Engineer: The target is an ArsR/SmtB family metalloregulator, a transcription factor from Pseudomonadota: MDKLDTINTLDALAQESRLDIFRLLVEKGPEGLMMGAIGERLGLPHATLSFHLDKLRQSGLIKYEKQGRAAIYRANYDALVGAIRYLSENCCKESHMSCRIEIKDKNCC

The starting design is an 88-residue minibinder: SAFREVLEKIEEAAETLKDMLEKGSKDAESFFEFVVRMLLAEAEEKGFSDEEIEEIKELLILMKEAAEKSPKALEEFIEEVRRRRESQ

Predicted complex (target, then binder):
Amino acid sequence: MDKLDTINTLDALAQESRLDIFRLLVEKGPEGLMMGAIGERLGLPHATLSFHLDKLRQSGLIKYEKQGRAAIYRANYDALVGAIRYLSENCCKESHMSCRIEIKDKNCC
Amino acid sequence: SAFREVLEKIEEAAETLKDMLEKGSKDAESFFEFVVRMLLAEAEEKGFSDEEIEEIKELLILMKEAAEKSPKALEEFIEEVRRRRESQ
């Protein structure tokens, strides 16, 4: 993930509804949710939710898959990890000490 | 009716836009553009008459103008859309 990709990822998360949507999908895990279920859980109007989902999708933070006429939305954990990795890489490079920020990966959801 | 449902969506979109402006959200302009595309696509898909399409376009122009003025102007716009919807 490069600098521009990281900026786009962070910009997409810097909004209350998009942050709530992303966290909900992270908590749901690989099963994901349909748009209607996201809207019901978060109390978001359809047009507002559609707008925010489109913003998150364009940033790469979520993906969707069609199942018939329905779309299932899922968090893209790799996009989040990529942004955090970019922010933390080369920590303390200008110092005699090095350090690392680690994120625990869970593949069980 | 399908046209009444679109008026409800315009009203709802205006409420969201008002909230975005009150909070200083960076999304207000792009949200409005998204709403314009969504509603005009729906009007085409559902086969609205030329008169209905022109009314939707007029309302979207009025919404943009109200948003450029103030959240209070948007509240007045919302009341006008509600009156039109209730006369359907």

Where do they meet?

Analyst: On a mostly helical patch. From the binder's second helix, Asp27, Ser30, Phe31 and Phe34 surround target Phe51, while Met38 rests on target Ala47. From its first helix, Glu12 meets target Pro45 and Thr16 hydrogen-bonds to target Thr48. Binder Lys26 and Asp27 form salt bridges with target Asp11 and Arg18, respectively. Every structure and binding effect discussed here is computed, not measured.

Engineer: The first round gives the binder isoleucine in place of Met20, leucine in place of Lys23 and glutamine in place of Ser30. What happens?

Analyst: It badly underperforms in silico, so the start remains the reference, the best design so far, on which each round builds. The two first-helix residues only grazed the target, and Ser30 lay against target Phe51. The variant has no reliable pose, and no single mutation can be blamed.

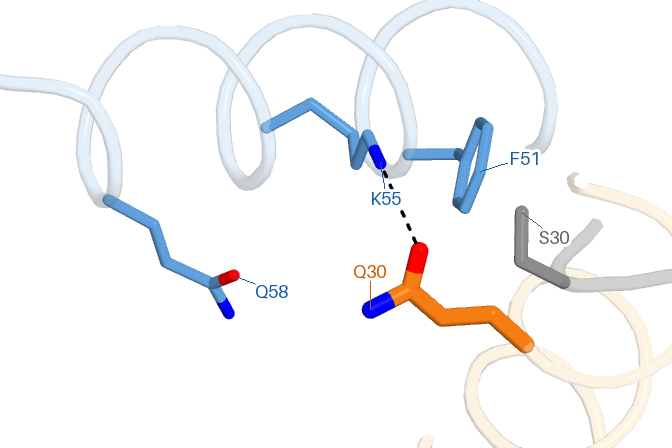
Glutamine in place of Ser30 near target Phe51, Lys55 and Gln58, with the old side chain gray, the new orange and target residues blue. In every panel, a dashed line is a polar contact in that particular model; the text counts only contacts that most of the models share.

Engineer: And histidine in place of Phe34?

Analyst: That is superior by the score and becomes the reference. Phenylalanine touched target Ser50, Phe51 and Asp54. Histidine keeps the first two contacts and hydrogen-bonds to Ser50 and the Phe51 backbone, so a ring with polar atoms may suit this spot.

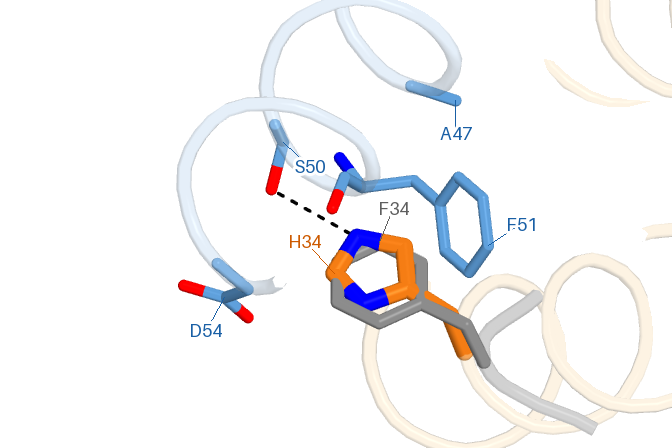
Histidine in place of Phe34, beside target Ser50, Phe51 and Asp54.

Engineer: What about leucine in place of both Asp27 and His34?

Analyst: It is expected to be a much weaker binder, and cannot be placed with confidence. Leucine can supply neither the salt bridge to target Arg18 nor histidine's hydrogen bonds; either loss could matter.

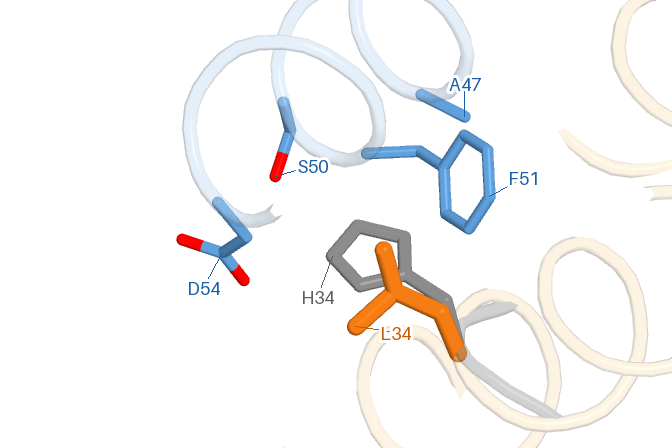
Leucine in place of His34, laid onto the earlier pose near target Ser50 and Phe51.

Engineer: Asparagine in place of Asp27?

Analyst: Far inferior by the score, with no dependable pose. Asparagine has nearly aspartate's shape but no charge, which suggests that pairing with target Arg18 anchors the interface.

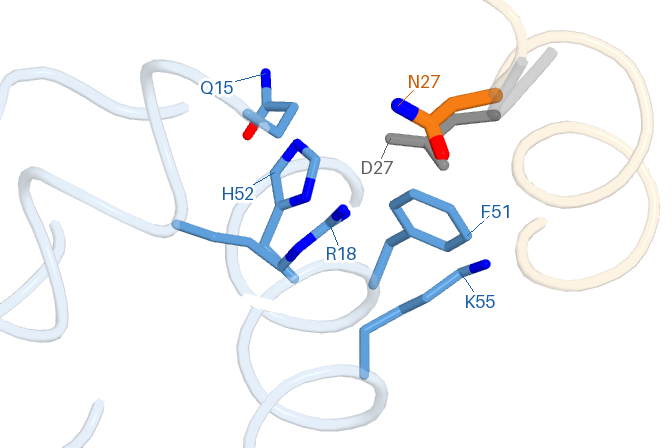
Asparagine in place of Asp27, near target Gln15, Arg18 and Phe51.

Engineer: How does tryptophan in place of Ser30 fare?

Analyst: It underperforms heavily in silico. Both side chains touch target Phe51, so the contacts leave this unexplained, though the bulky indole may crowd the site.

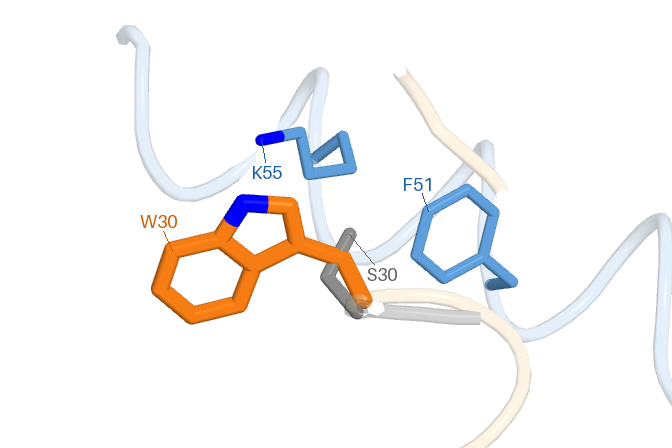
Tryptophan in place of Ser30, with target Phe51 and Lys55.

Engineer: And aspartate in place of Ser30?

Analyst: The score is about level, so serine stays. Aspartate keeps the contact with target Phe51 and adds a salt bridge to target Lys55, whose benefit may be offset by the cost of shedding water.

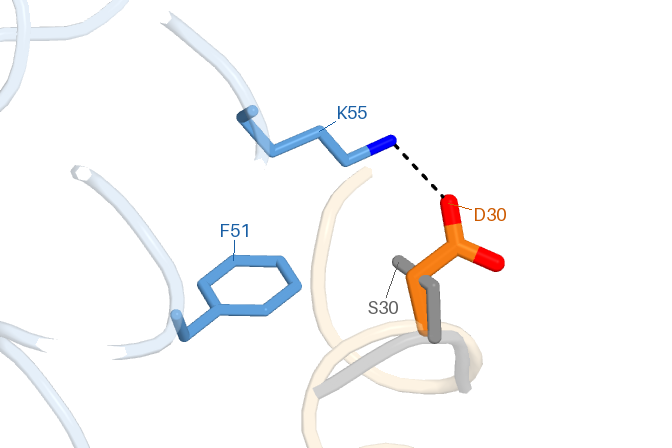
Aspartate in place of Ser30, with target Phe51 and Lys55.

Engineer: What does phenylalanine in place of Met38 do?

Analyst: Predicted binding hardly changes, and the reference stands. The ring extends methionine's contact with target Ala47 to target His46, and binder His34 gains a hydrogen bond to that alanine's backbone, without evident benefit.

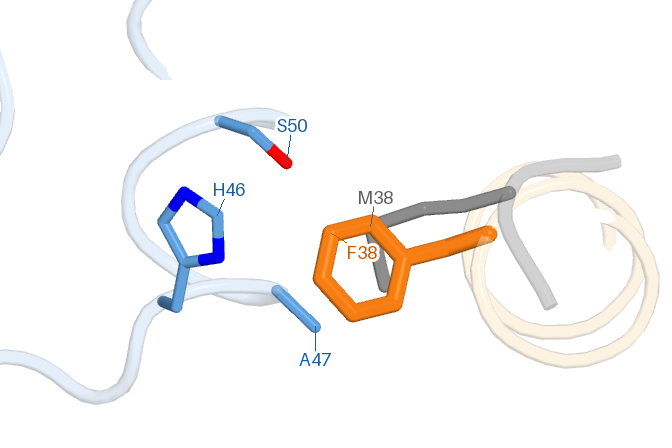
Phenylalanine in place of Met38, beside target His46, Ala47 and Ser50.

Engineer: Leucine in place of Phe31?

Analyst: A much weaker binder is expected. Leucine still reaches target Phe51, so a hydrophobic contact alone seems insufficient. A broad aromatic ring probably fits it better.

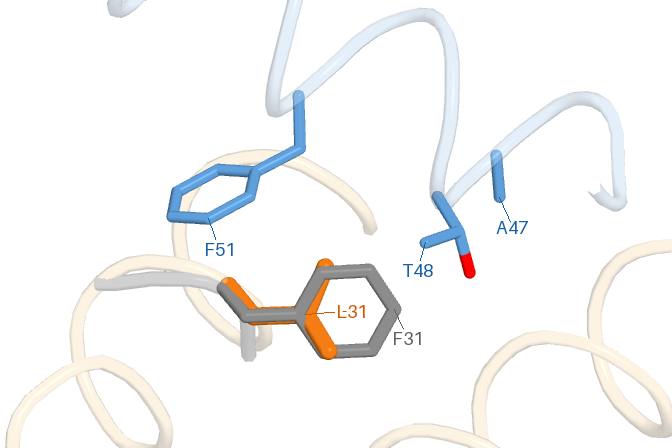
Leucine in place of Phe31, near target Ala47, Thr48 and Phe51.

Engineer: This round combines glutamate in place of Lys9, phenylalanine in place of Met38 and glutamate in place of Lys72. The result?

Analyst: It outperforms the reference in silico, and all three carry forward. Phe38 covers target His46 and Ser50 as well as Ala47, while binder Met20 and Ser30 ease away from target Phe51. Neither lysine had a steady contact; Glu9, in the first helix, now brushes target His46, and Glu72, in the fourth, still has none. Since Phe38 alone changed little, the added negative charge may contribute, but the credit cannot be divided.

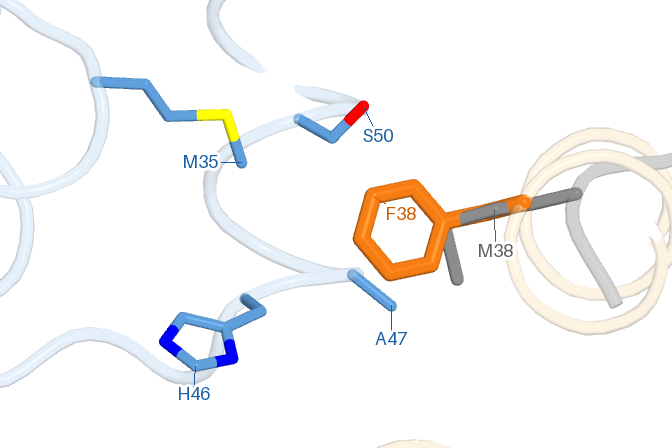
Phenylalanine in place of Met38, with target Met35, His46, Ala47 and Ser50.

Engineer: What about leucine in place of the binder's Lys46?

Analyst: It roughly ties by the score and is not kept. Neither residue at this second-helix position makes lasting contact with the target.

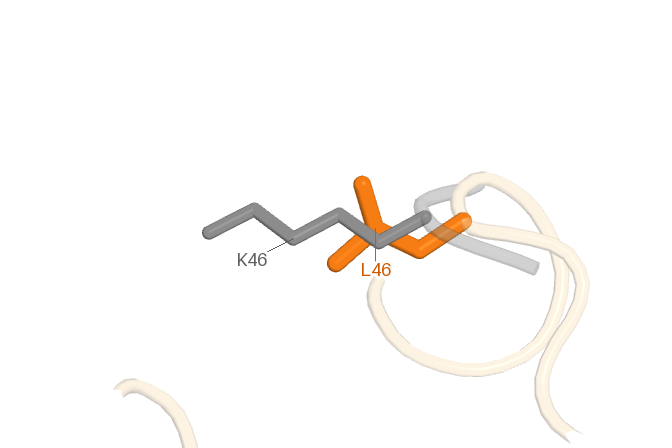
Leucine in place of Lys46, with no target residue near enough to draw.

Engineer: And leucine in place of Asp27, on its own?

Analyst: By the score, it is far inferior. Leucine still touches target Phe51 but loses the bridge to target Arg18. Binder Lys26 and Thr16 also lose their salt bridge and hydrogen bond, and Glu9's new contacts with target Pro45 and His46 apparently cannot compensate. Again, the charge seems important.

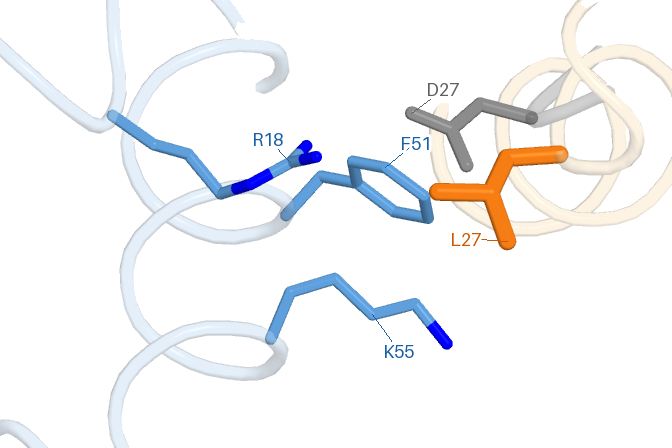
Leucine in place of Asp27, near target Arg18, Phe51 and Lys55.

Engineer: Isoleucine in place of Glu12, with phenylalanine in place of His34?

Analyst: The pair performs about as well as the reference in silico, and neither is adopted. Isoleucine meets target Pro45 as glutamate did. Phenylalanine keeps the packing against target Ser50 and Phe51 without the hydrogen bonds, and binder Ser30 returns to Phe51. Either those bonds are dispensable here or the other changes offset their loss.

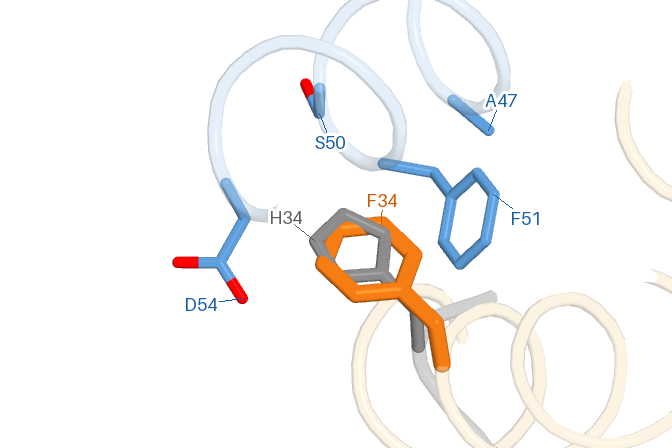
Phenylalanine in place of His34, beside target Ser50, Phe51 and Asp54.

Engineer: Tryptophan in place of Glu12, with methionine in place of His34?

Analyst: That is expected to bind far more weakly, and no trustworthy pose emerges. Extra bulk beside target Pro45 or loss of the ring against target Ser50 and Phe51 could be responsible.

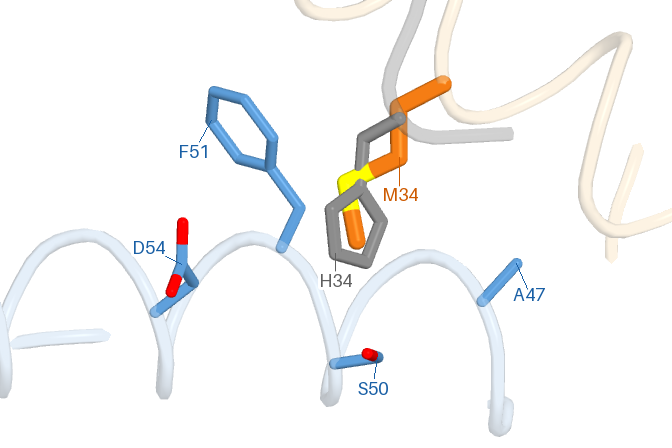
Methionine in place of His34, near target Ser50 and Phe51.

Engineer: How about asparagine in place of Lys26 and valine in place of Phe31?

Analyst: They underperform sharply in silico, leaving the binder's placement uncertain. The loop loses the charge that paired with target Asp11, and the second helix loses the ring against target Thr48 and Phe51. Their effects cannot be separated.

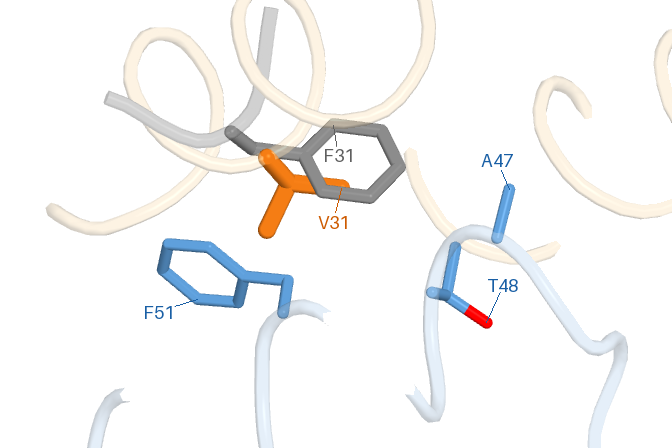
Valine in place of Phe31, near target Ala47, Thr48 and Phe51.

Engineer: And aspartate in place of Ser30, with tyrosine in place of His34?

Analyst: This is expected to be a stronger binder and becomes the reference. Where serine only skimmed target Phe51 and Lys55, aspartate sits against both and forms a salt bridge with the lysine. Tyrosine retains histidine's packing and its hydrogen bond to target Ser50, trades the Phe51 backbone bond for one to Ser50's backbone, and reaches target Asp54. Asp30 alone made little difference in an earlier design, hinting at tyrosine or the combination, but tyrosine is untested alone.

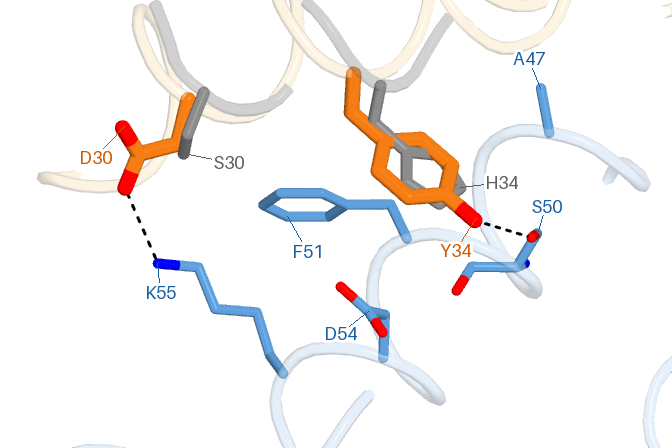
Tyrosine in place of His34 and aspartate in place of Ser30, with target Ser50, Phe51, Asp54 and Lys55.

Engineer: Arginine in place of Lys23?

Analyst: The score barely moves, so lysine stays. Arginine turns a glancing contact with target Glu16 into a salt bridge, perhaps too exposed to add much.

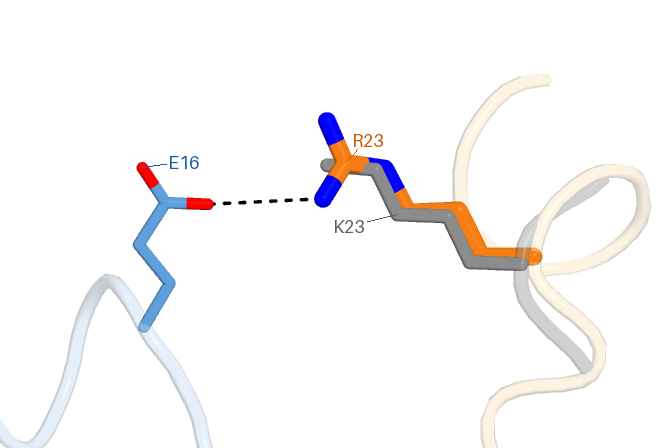
Arginine in place of Lys23, beside target Glu16.

Engineer: What about glutamine in place of Met20, tyrosine in place of Asp27 and glutamine in place of Tyr34?

Analyst: The variant is greatly inferior by the score and lacks a credible pose. All three original residues touched target Phe51. Losing the bridge to target Arg18 could suffice, judging from earlier rounds, though this one isolates nothing.

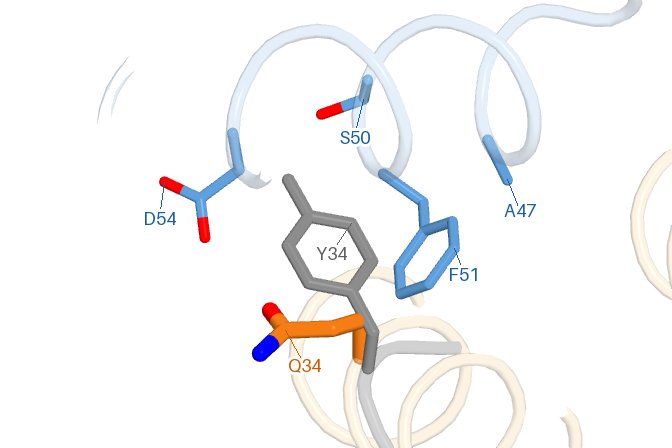
Glutamine in place of Tyr34, laid onto the earlier pose near target Ser50, Phe51 and Asp54.

Engineer: Which design comes out best overall?

Analyst: The one carrying Glu9, Asp30, Tyr34, Phe38 and Glu72, which is far superior to the start by the score and has a confidently predicted interface: SAFREVLEEIEEAAETLKDMLEKGSKDAEDFFEYVVRFLLAEAEEKGFSDEEIEEIKELLILMKEAAEKSPEALEEFIEEVRRRRESQ

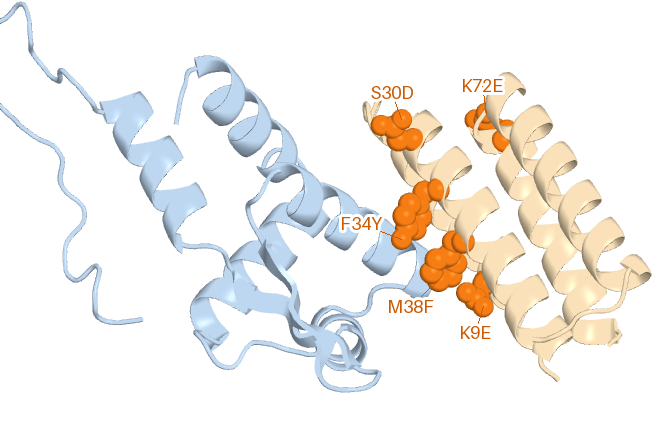
The final complex, target pale blue and binder pale orange, with side chains that differ from the start as orange spheres.

Engineer: So what does this target want from a binder?

Analyst: The predictions favor aromatic packing around target Phe51, flanked by complementary charges. The clearest preferences are binder Asp27, facing target Arg18, and Phe31. Position 34 favors a ring, with histidine and tyrosine both able to hydrogen-bond to target Ser50. Asp30 and Phe38 fit, but feature in gains only alongside other mutations. Binder Glu12, Thr16, Met20 and Lys26 complete the modelled interface, though none is tested alone.

The predictions argue against removing the charge at binder position 27, shrinking 31 to an aliphatic side chain or putting bulk at 30. Every variant without a ring at 34 also fares poorly, although each carries other mutations. An extra salt bridge to target Glu16 or Lys55 is not, by itself, expected to strengthen binding.